Q: The target is a bacterial thioredoxin-like fold domain-containing protein: MKILVMGPGCPKCEQAEKTVRDAVAEAGIAADIEKVKDFQEIAKYGVFSTPAVVIDGEVKVVGKAPSKKDVLGWLK

The starting binder is a nanobody: QVQLQESGGGLVQPGSSLRLSCAASGFTDDDGPMHWVRQAPGKGPEWVSVIEDDGDYTNYATSVKGRFSISRDNPSKTLYLQMNSLRPEDSAVYYCARPDPENRKDKKNPLEMGYRGQGTQVTVSS

Predicted complex (target, then binder):
């Protein structure tokens, strides 16, 4: 499972990354979590607002930090 | 009603500068990033630049980095693109755009980002 956390480092982007890492640790799954800061790369996914979370190529949220409950639901 | 309107395009010689403007109206806040996107004849749309709502983060496509500068004036709700050292390959219709967080699914085409204007033509020709 590959998880991309997208954003240039704003407070909401940092919160999104922490929430994703916390949820993956709680779920006990193996996931490759990568932070994407370069908007030229972010735009290639069709993402134009940050933070964003992409799991295995699917955009799950754009423009807000997800809750841990949301992320846990996506990891199932 | 929400509107974005670009202006400042024109026909110029290579090496010239132009400053594009984008007037936003009907938005109740300044939240969210704004972008410049361009489309040259016979080519797909190209993302050019982004500026975040507080102005602290900007980024550019590699093709324009070092030549273009994005800025915004939140009190006047205006977005700018300063284009220096223009090249013939910069010829395109330039659009300003603002994402709509509620309507972002399947929006891989930057010209289909939530809101955009009618565009302003920039032609760089010797």
């Amino acid at each position: 499972m590959k998880i991309l956390v997208m954003g240039p480092g704003c407070p909401k982007c940092e919160q999104a990354e922490k929430t994703v890492r916390d949820a993956v640790a709680e779920a006990g799954i193996a996931a490759d979590i990568e932070k994407v800061k370069d908007f030229q790369e972010i735009a290639k996914y069709g993402v134009f607002s940050t933070p964003a979370v992409v799991i295995d190529g699917e955009v799950k949220v754009v423009g807000k930090a997800p809750s841990k409950k949301d992320v846990l639901g996506w990891l199932k | 009603q929400v509107q974005l309107q670009e202006s400042g395009g024109g026909l110029v010689q290579p090496g010239s500068s132009l400053r594009l403007s984008c007037a936003a109206s009907g938005f109740t806040d300044d939240d969210g990033p704004m972008h410049w996107v361009r489309q040259a004849p016979g080519k797909g749309p190209e993302w050019v630049s982004v500026i975040e709502d507080d102005g602290d983060y900007t980024n550019y496509a590699t093709s324009v980095k070092g030549r273009f500068s994005i800025s915004r004036d939140n009190p006047s709700k205006t977005l700018y693109l300063q284009m220096n050292s223009l090249r013939p390959e910069d010829s395109a219709v330039y659009y300003c755009a603002r994402p709509d967080p509620e309507n972002r699914k399947d929006k891989k085409n930057p010209l289909e980002m939530g809101y955009r204007g009618q565009g302003t033509q920039v032609t760089v020709s010797s």

A: The structures and binding effects here are model predictions, and experiments might show something different.

Q: Numbering each chain sequentially, what happens when the binder has His35 to Val in CDR1 and Asn59 to Met in CDR2?

A: Predicted affinity falls, so the starting design remains the reference. His35 lies against the target's Phe39 and Phe48 and hydrogen-bonds to the Phe48 backbone, while Asn59 bonds to target Asp38. Neither hydrophobic replacement is suited to those bonds, which may explain the loss, but the mutant cannot be placed reliably.

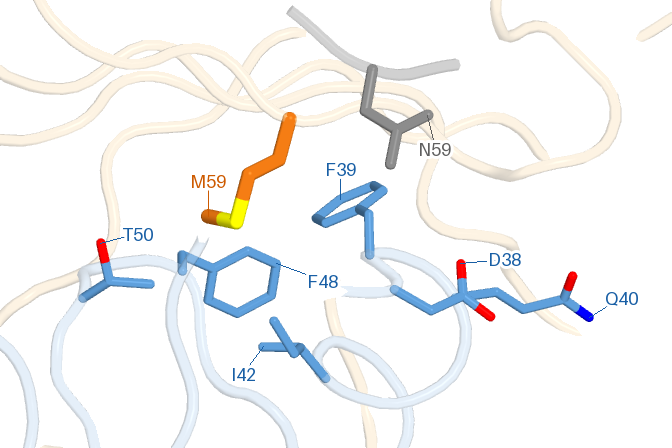
Asn59 to Met near target Asp38, Phe39 and Gln40, with the old side chain gray, the new one orange and target residues blue. Here and below, any dashes link polar atoms that lie close in one sampled model; the text goes by what most predictions agree on, which may be fewer bonds.

Q: What about Asn59 to Leu with Pro99 to Trp in CDR3?

A: The calculation strongly disfavors this pair and leaves its binding geometry uncertain. Leucine cannot reproduce the hydrogen bond to target Asp38, and tryptophan may be too bulky where the compact Pro99 meets target Phe48. Either mutation could be responsible.

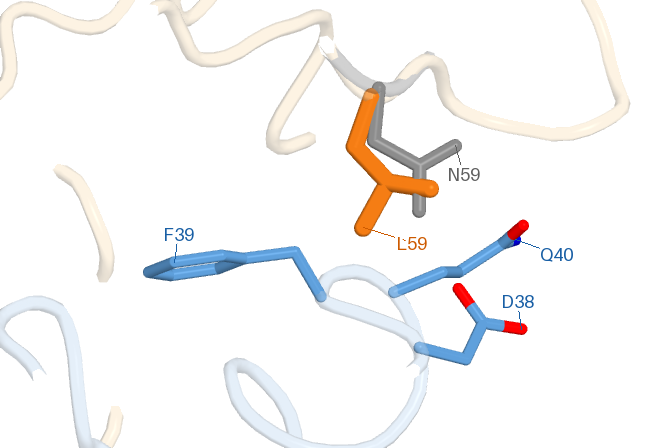
Asn59 to Leu, overlaid on the reference pose beside target Asp38, Phe39 and Gln40.

Q: How does Asn59 to His fare alongside Arg104 to Lys in CDR3?

A: Predicted affinity is about the same, and the reference stays. His59 trades the bond to target Asp38 for contact with target Phe39, and binder Glu52 loses its bond to target Thr50. The new packing may offset those losses. Neither residue at 104 touches the target steadily.

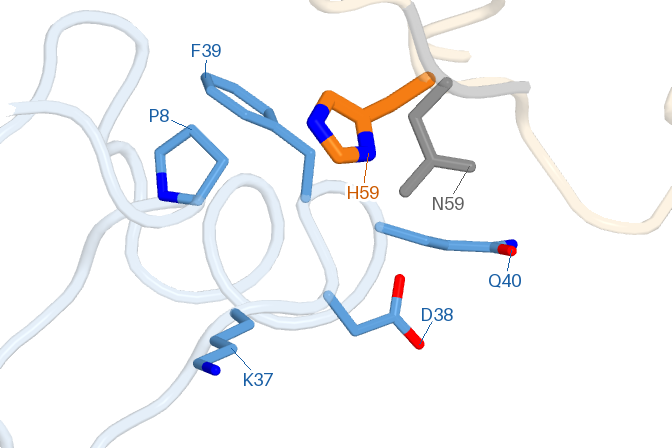
Asn59 to His, with target Pro8, Asp38 and Phe39.

Q: And Glu52 to Ser in CDR2, with Arg104 to Pro?

A: Predicted affinity falls sharply, and no dependable arrangement emerges. Serine may be too short to reach target Thr50 as Glu52 does. Arg104 has no steady contact to lose, but proline could distort CDR3.

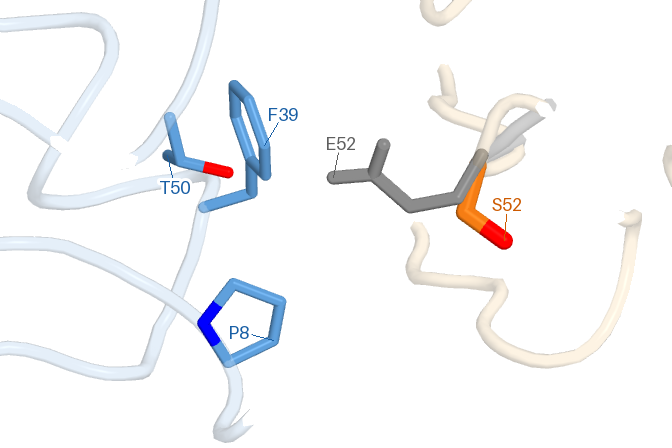
Glu52 to Ser, superimposed on the reference pose near target Pro8, Phe39 and Thr50.

Q: What comes of His35 to Met plus Lys108 to Tyr in CDR3?

A: The predicted effect is strongly negative. Lys108 only grazes target Gly46, whereas His35 engages target Phe39 and Phe48. Methionine lacks both histidine's ring and its hydrogen-bond donor, making it the likelier cause, although the mutant's own contacts are unresolved.

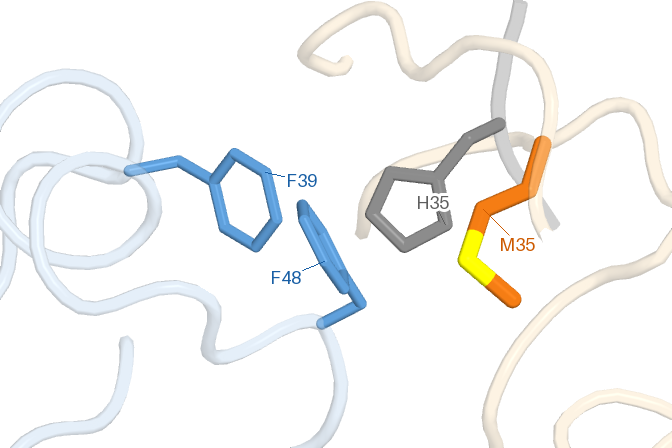
His35 to Met beside target Phe39 and Phe48.

Q: Suppose Glu52 to Ser is combined with Tyr57 to Gly in CDR2 and Pro110 to Lys in CDR3?

A: That is predicted to weaken binding greatly. In the reference, Tyr57 covers target Pro8 and Phe39 and bonds to the target's Lys37 backbone, Glu52 bonds to target Thr50, and Pro110 rests on target Phe48. The mutant has no settled position, perhaps because so much support is removed at once.

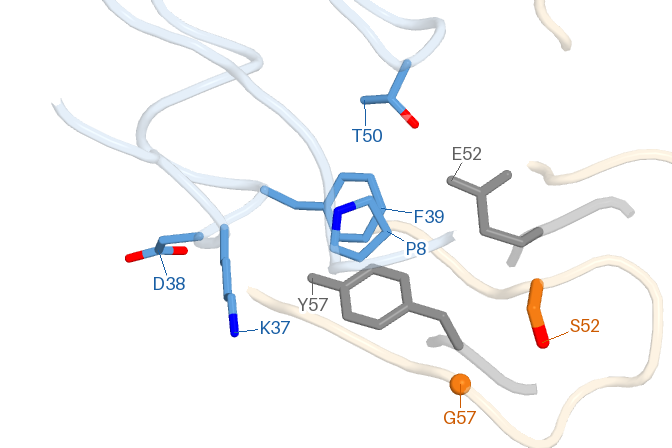
Tyr57 to Gly and Glu52 to Ser, with target Pro8, Lys37, Phe39 and Thr50.

Q: What do His35 to Tyr and Pro110 to Met do?

A: Predicted affinity is much lower, with no trustworthy structure for the complex. Both original residues touch target Phe48. Tyrosine keeps an aromatic ring but is longer and places its polar group differently, so this spot may need histidine's particular shape.

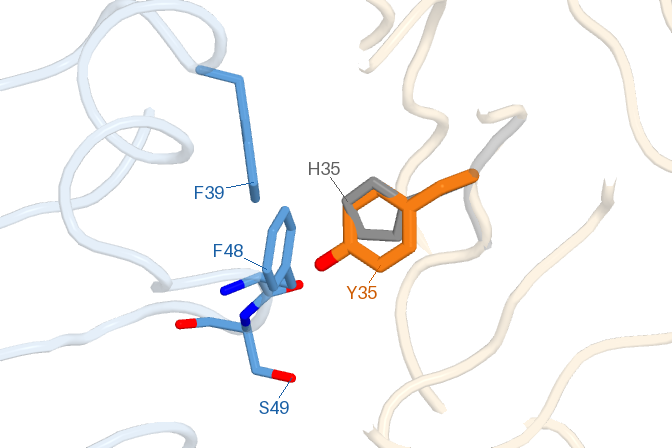
His35 to Tyr, laid over the reference pose near target Phe39, Phe48 and Ser49.

Q: How about Tyr57 to Ile, with Lys107 to Thr in CDR3?

A: Predicted affinity rises, and this mutant becomes the reference. Ile57 keeps contact with target Pro8 and reaches Cys10, giving up Phe39 and the Lys37 backbone bond. Position 107 still only brushes target Gly46 and Phe48. Elsewhere, binder Asn59 now touches target Phe39 and bonds to its backbone, while binder Arg104 bonds to the backbone of target Gly46. A smaller hydrophobic residue at 57 may let the interface settle differently, though neither mutation is tested alone.

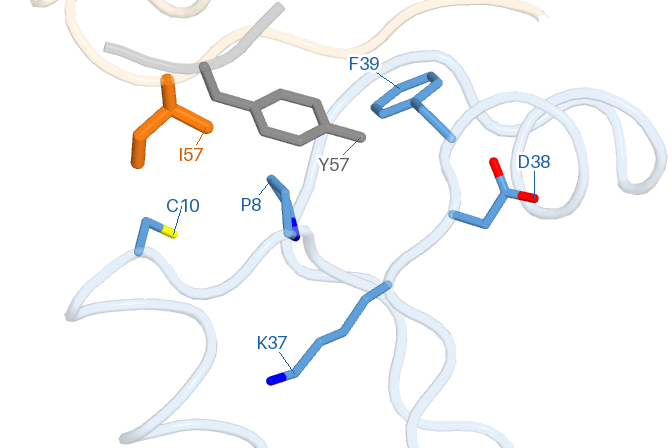
Tyr57 to Ile among target Pro8, Cys10, Lys37 and Phe39.

Q: What follows from Pro33 to Glu in CDR1, together with Val50 to Ile and Glu52 to Met in CDR2?

A: The calculation favors them, and all three are carried forward. Glu33 keeps proline's contact with target Ser49 and adds hydrogen bonds to that serine and the Thr50 backbone. Met52 gives up the bond to target Thr50 to lie against Pro8 and Cys10, which suit a nonpolar chain. Ile50, like valine, touches target Phe39, and binder Pro99 gains contact with target Ser49. Position 33 may be taking over the polar role of 52.

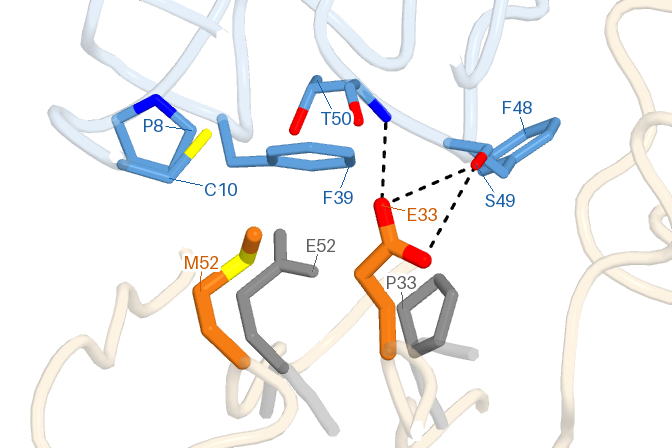
Pro33 to Glu and Glu52 to Met, with target Pro8, Cys10, Ser49 and Thr50.

Q: On that reference, what is the effect of His35 to Leu and Asn59 to Val?

A: Predicted affinity falls steeply. Leu35 keeps only a faint contact with target Phe48, and the new valine touches target Phe39 without bonding to it, so both positions lose their backbone bonds. Binder Glu33 and Thr62 also lose bonds to target Ser49 and Gln40, and Met52 leaves target Cys10. Hydrophobic contact alone seems a poor substitute here.

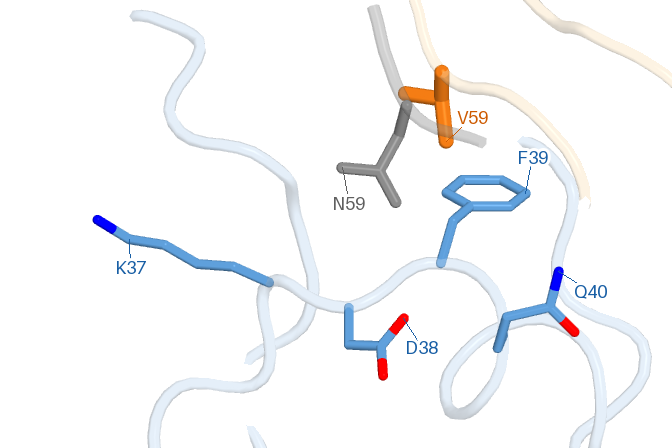
Asn59 to Val near target Asp38, Phe39 and Gln40.

Q: And Arg104 to Leu with Lys108 to Trp?

A: This mutant is heavily disfavored by the calculation, and its placement is unclear. Arg104 bonds to the target's Gly46 backbone and rests against target Val62, and leucine cannot supply that bond. Lys108 merely skims the target around Lys44 to Phe48, where tryptophan might be hard to accommodate.

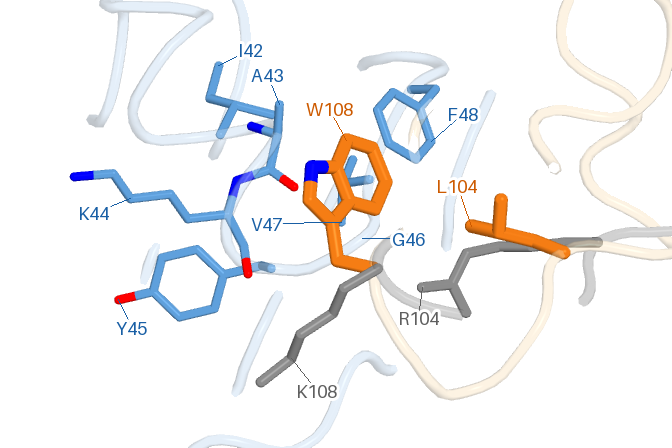
Arg104 to Leu and Lys108 to Trp, overlaid on the reference pose near target Lys44, Tyr45, Gly46 and Phe48.

Q: What about Asn59 to Pro, with Pro101 to Ser in CDR3?

A: Predicted affinity is lower. Pro59 still meets target Phe39 but cannot donate a hydrogen bond to its backbone. Ser101 loses proline's light contact with target Ser49 and Val62. Binder Met52 and Pro99 also slip off target Cys10 and Ser49, suggesting a wider loosening.

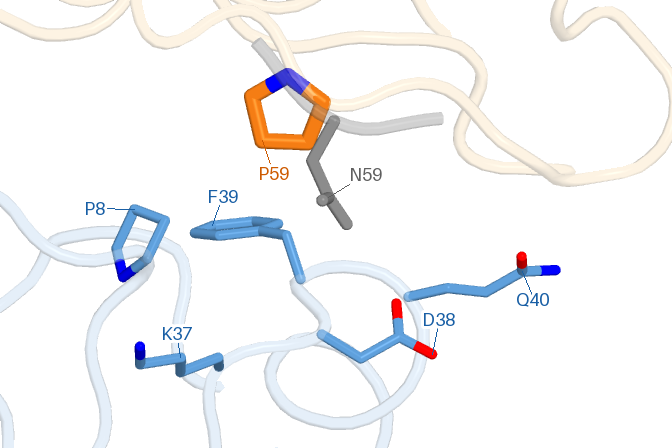
Asn59 to Pro beside target Pro8, Asp38 and Phe39.

Q: How do Arg104 to Met and Lys108 to Ile compare with the reference?

A: They are predicted to weaken binding substantially. Met104 lies along target Val47, Phe48 and Ser49, replacing arginine's Gly46 bond and Val62 contact, while Ile108 stays peripheral. Binder Asn59 also loses its bond to the target's Phe39 backbone. The new packing apparently fails to make up for the lost hydrogen bonds.

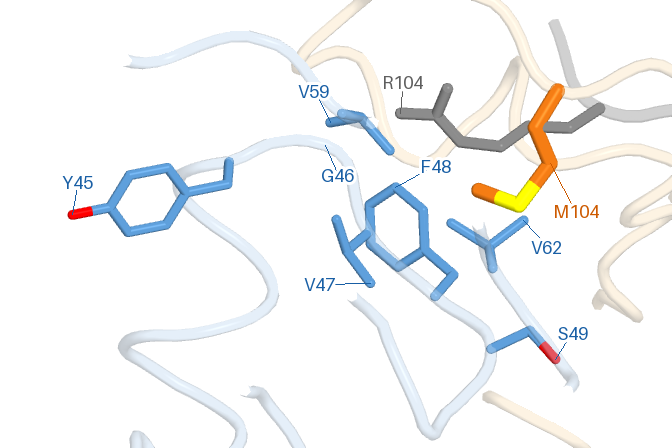
Arg104 to Met, with target Gly46, Val47, Phe48, Ser49 and Val62.

Q: What if the mutations are Glu33 to Ser and Arg104 to Lys?

A: Predicted affinity is far lower. Ser33 loses the bonds to target Ser49 and Thr50 and only grazes Phe48. Lys104 keeps the positive charge but misses the target's Gly46 backbone and hardly reaches Val62. Lysine was tolerated earlier, when 104 had no steady contact, so either arginine matters more now or the shortened side chain at 33 drives the loss.

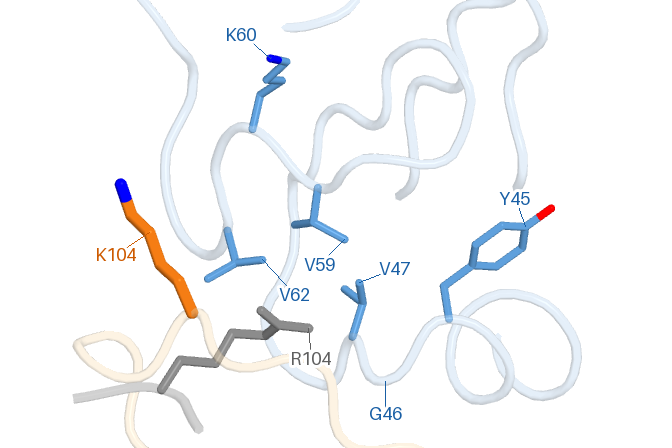
Arg104 to Lys near target Gly46, Val59 and Val62.

Q: What happens with Gly32 to Asp in CDR1 and Ile50 to Tyr?

A: The predicted effect is positive, making this the new reference. Tyr50 spans target Pro8 and Phe39, where isoleucine reached only Phe39, and binder Glu33 gains a bond to target Thr50. In exchange, binder Met52 leaves target Pro8 and Ile57 leaves target Cys10. Position 32 has no steady contact either way, so the larger ring is the plausible contributor, though Asp32 could act indirectly.

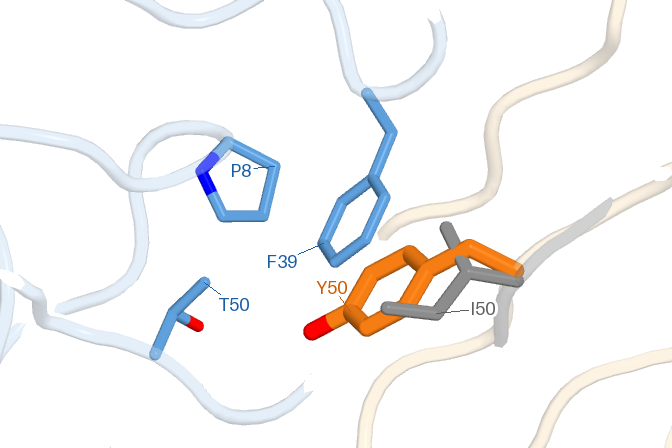
Ile50 to Tyr, with target Pro8, Phe39 and Thr50.

Q: And Tyr50 to Ile, paired with Arg104 to Gln?

A: Predicted affinity falls a long way. Ile50 retains target Phe39 but loses Pro8. Arg104, which in this reference bonds to target Ser49 and lies against Val62 and Gly63, gives way to a glutamine that just brushes Val62. Binder Trp47 loses target Phe48, and Ile57 shifts from target Gly9 to Cys10. Shorter reach at both mutated positions may contribute.

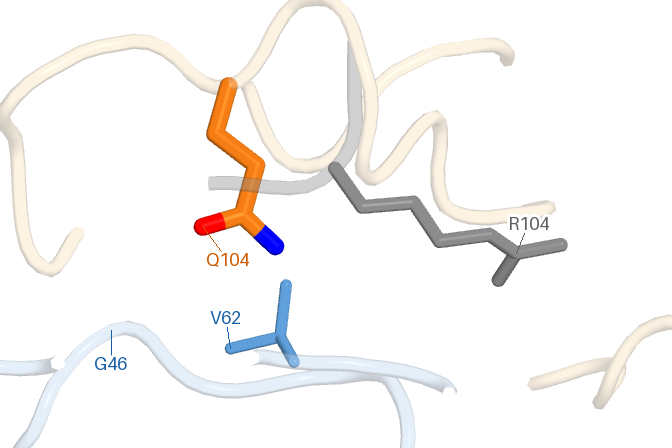
Arg104 to Gln near target Gly46 and Val62, with the reference binder laid onto the mutant's pose.

Q: What do Asn59 to Tyr and Arg104 to Phe give?

A: Predicted affinity is essentially unchanged, so the reference is kept. Tyr59 spreads over target Pro8, Lys37, Asp38 and Phe39, bonding to the backbone of Lys37 instead of Phe39. Phe104 loses the bond to target Ser49 but meets the target's Val59 and Val62. Broad aromatic contact may compensate, or one mutation may mask the other's cost.

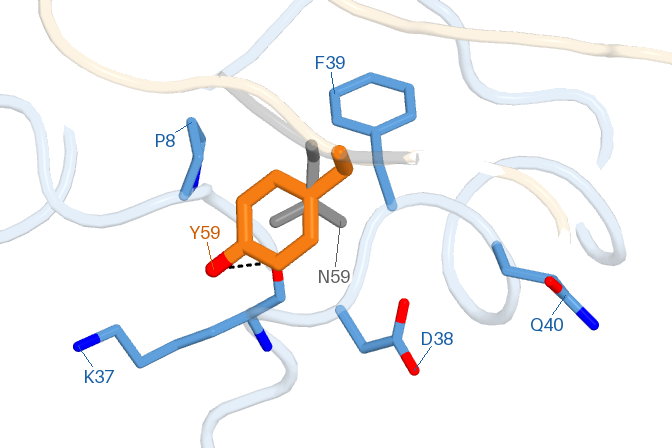
Asn59 to Tyr among target Pro8, Lys37, Asp38 and Phe39.

Q: How do His35 to Val and Asn59 to Met behave on the current reference?

A: The pair is strongly disfavored by the calculation, and again cannot be positioned with confidence. It removes the side chains that bond to the backbone of target Phe48 and Phe39, a loss the retained mutations do not appear to cover.

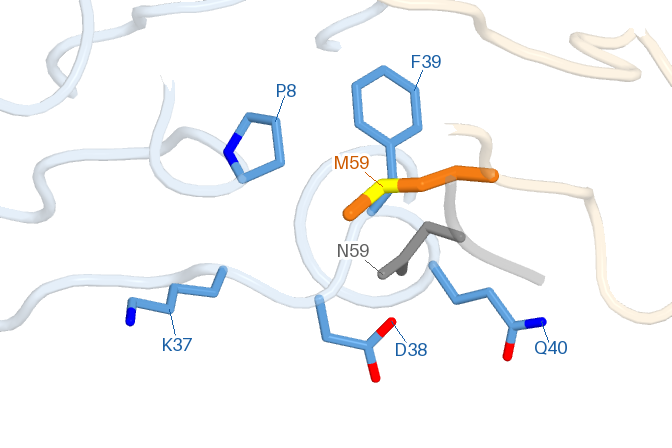
Asn59 to Met beside target Pro8, Asp38, Phe39 and Gln40.

Q: Which design is best overall?

A: It carries Gly32 to Asp, Pro33 to Glu, Val50 to Tyr, Glu52 to Met, Tyr57 to Ile and Lys107 to Thr. Its predicted affinity is much higher than the starting design's, and its interface is modelled with moderate confidence. Its sequence is: QVQLQESGGGLVQPGSSLRLSCAASGFTDDDDEMHWVRQAPGKGPEWVSYIMDDGDITNYATSVKGRFSISRDNPSKTLYLQMNSLRPEDSAVYYCARPDPENRKDTKNPLEMGYRGQGTQVTVSS

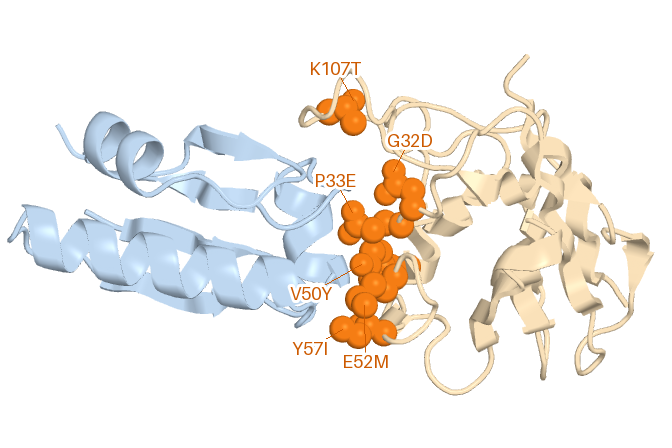
The whole final complex, with the target pale blue, the binder pale orange and side chains that differ from the start as orange spheres.

Q: What does this target want from a binder?

A: The predictions favor surrounding target Phe39 and Phe48 with rings and nonpolar side chains. Binder His35 and framework Trp47 touch both, Tyr50 meets Phe39, and Thr107, Pro110 and Met113 meet Phe48. Hydrophobic Met52 and Ile57 cover the target loop from Pro8 to Cys10.

They also favor hydrogen bonds around that packing: binder His35 to the target's Phe48 backbone, Glu33 to Ser49 and Thr50, Asn59 to the Phe39 backbone, Thr62 to Gln40, and Arg104 to Ser49. Tyrosine at 59 with phenylalanine at 104 is a comparable alternative.

The calculation disfavors every mutant that replaces His35, puts an aliphatic residue or proline at 59 or 104, or shortens 33 or 52 to serine. Because those mutations always come with others, the preference at each position remains an inference.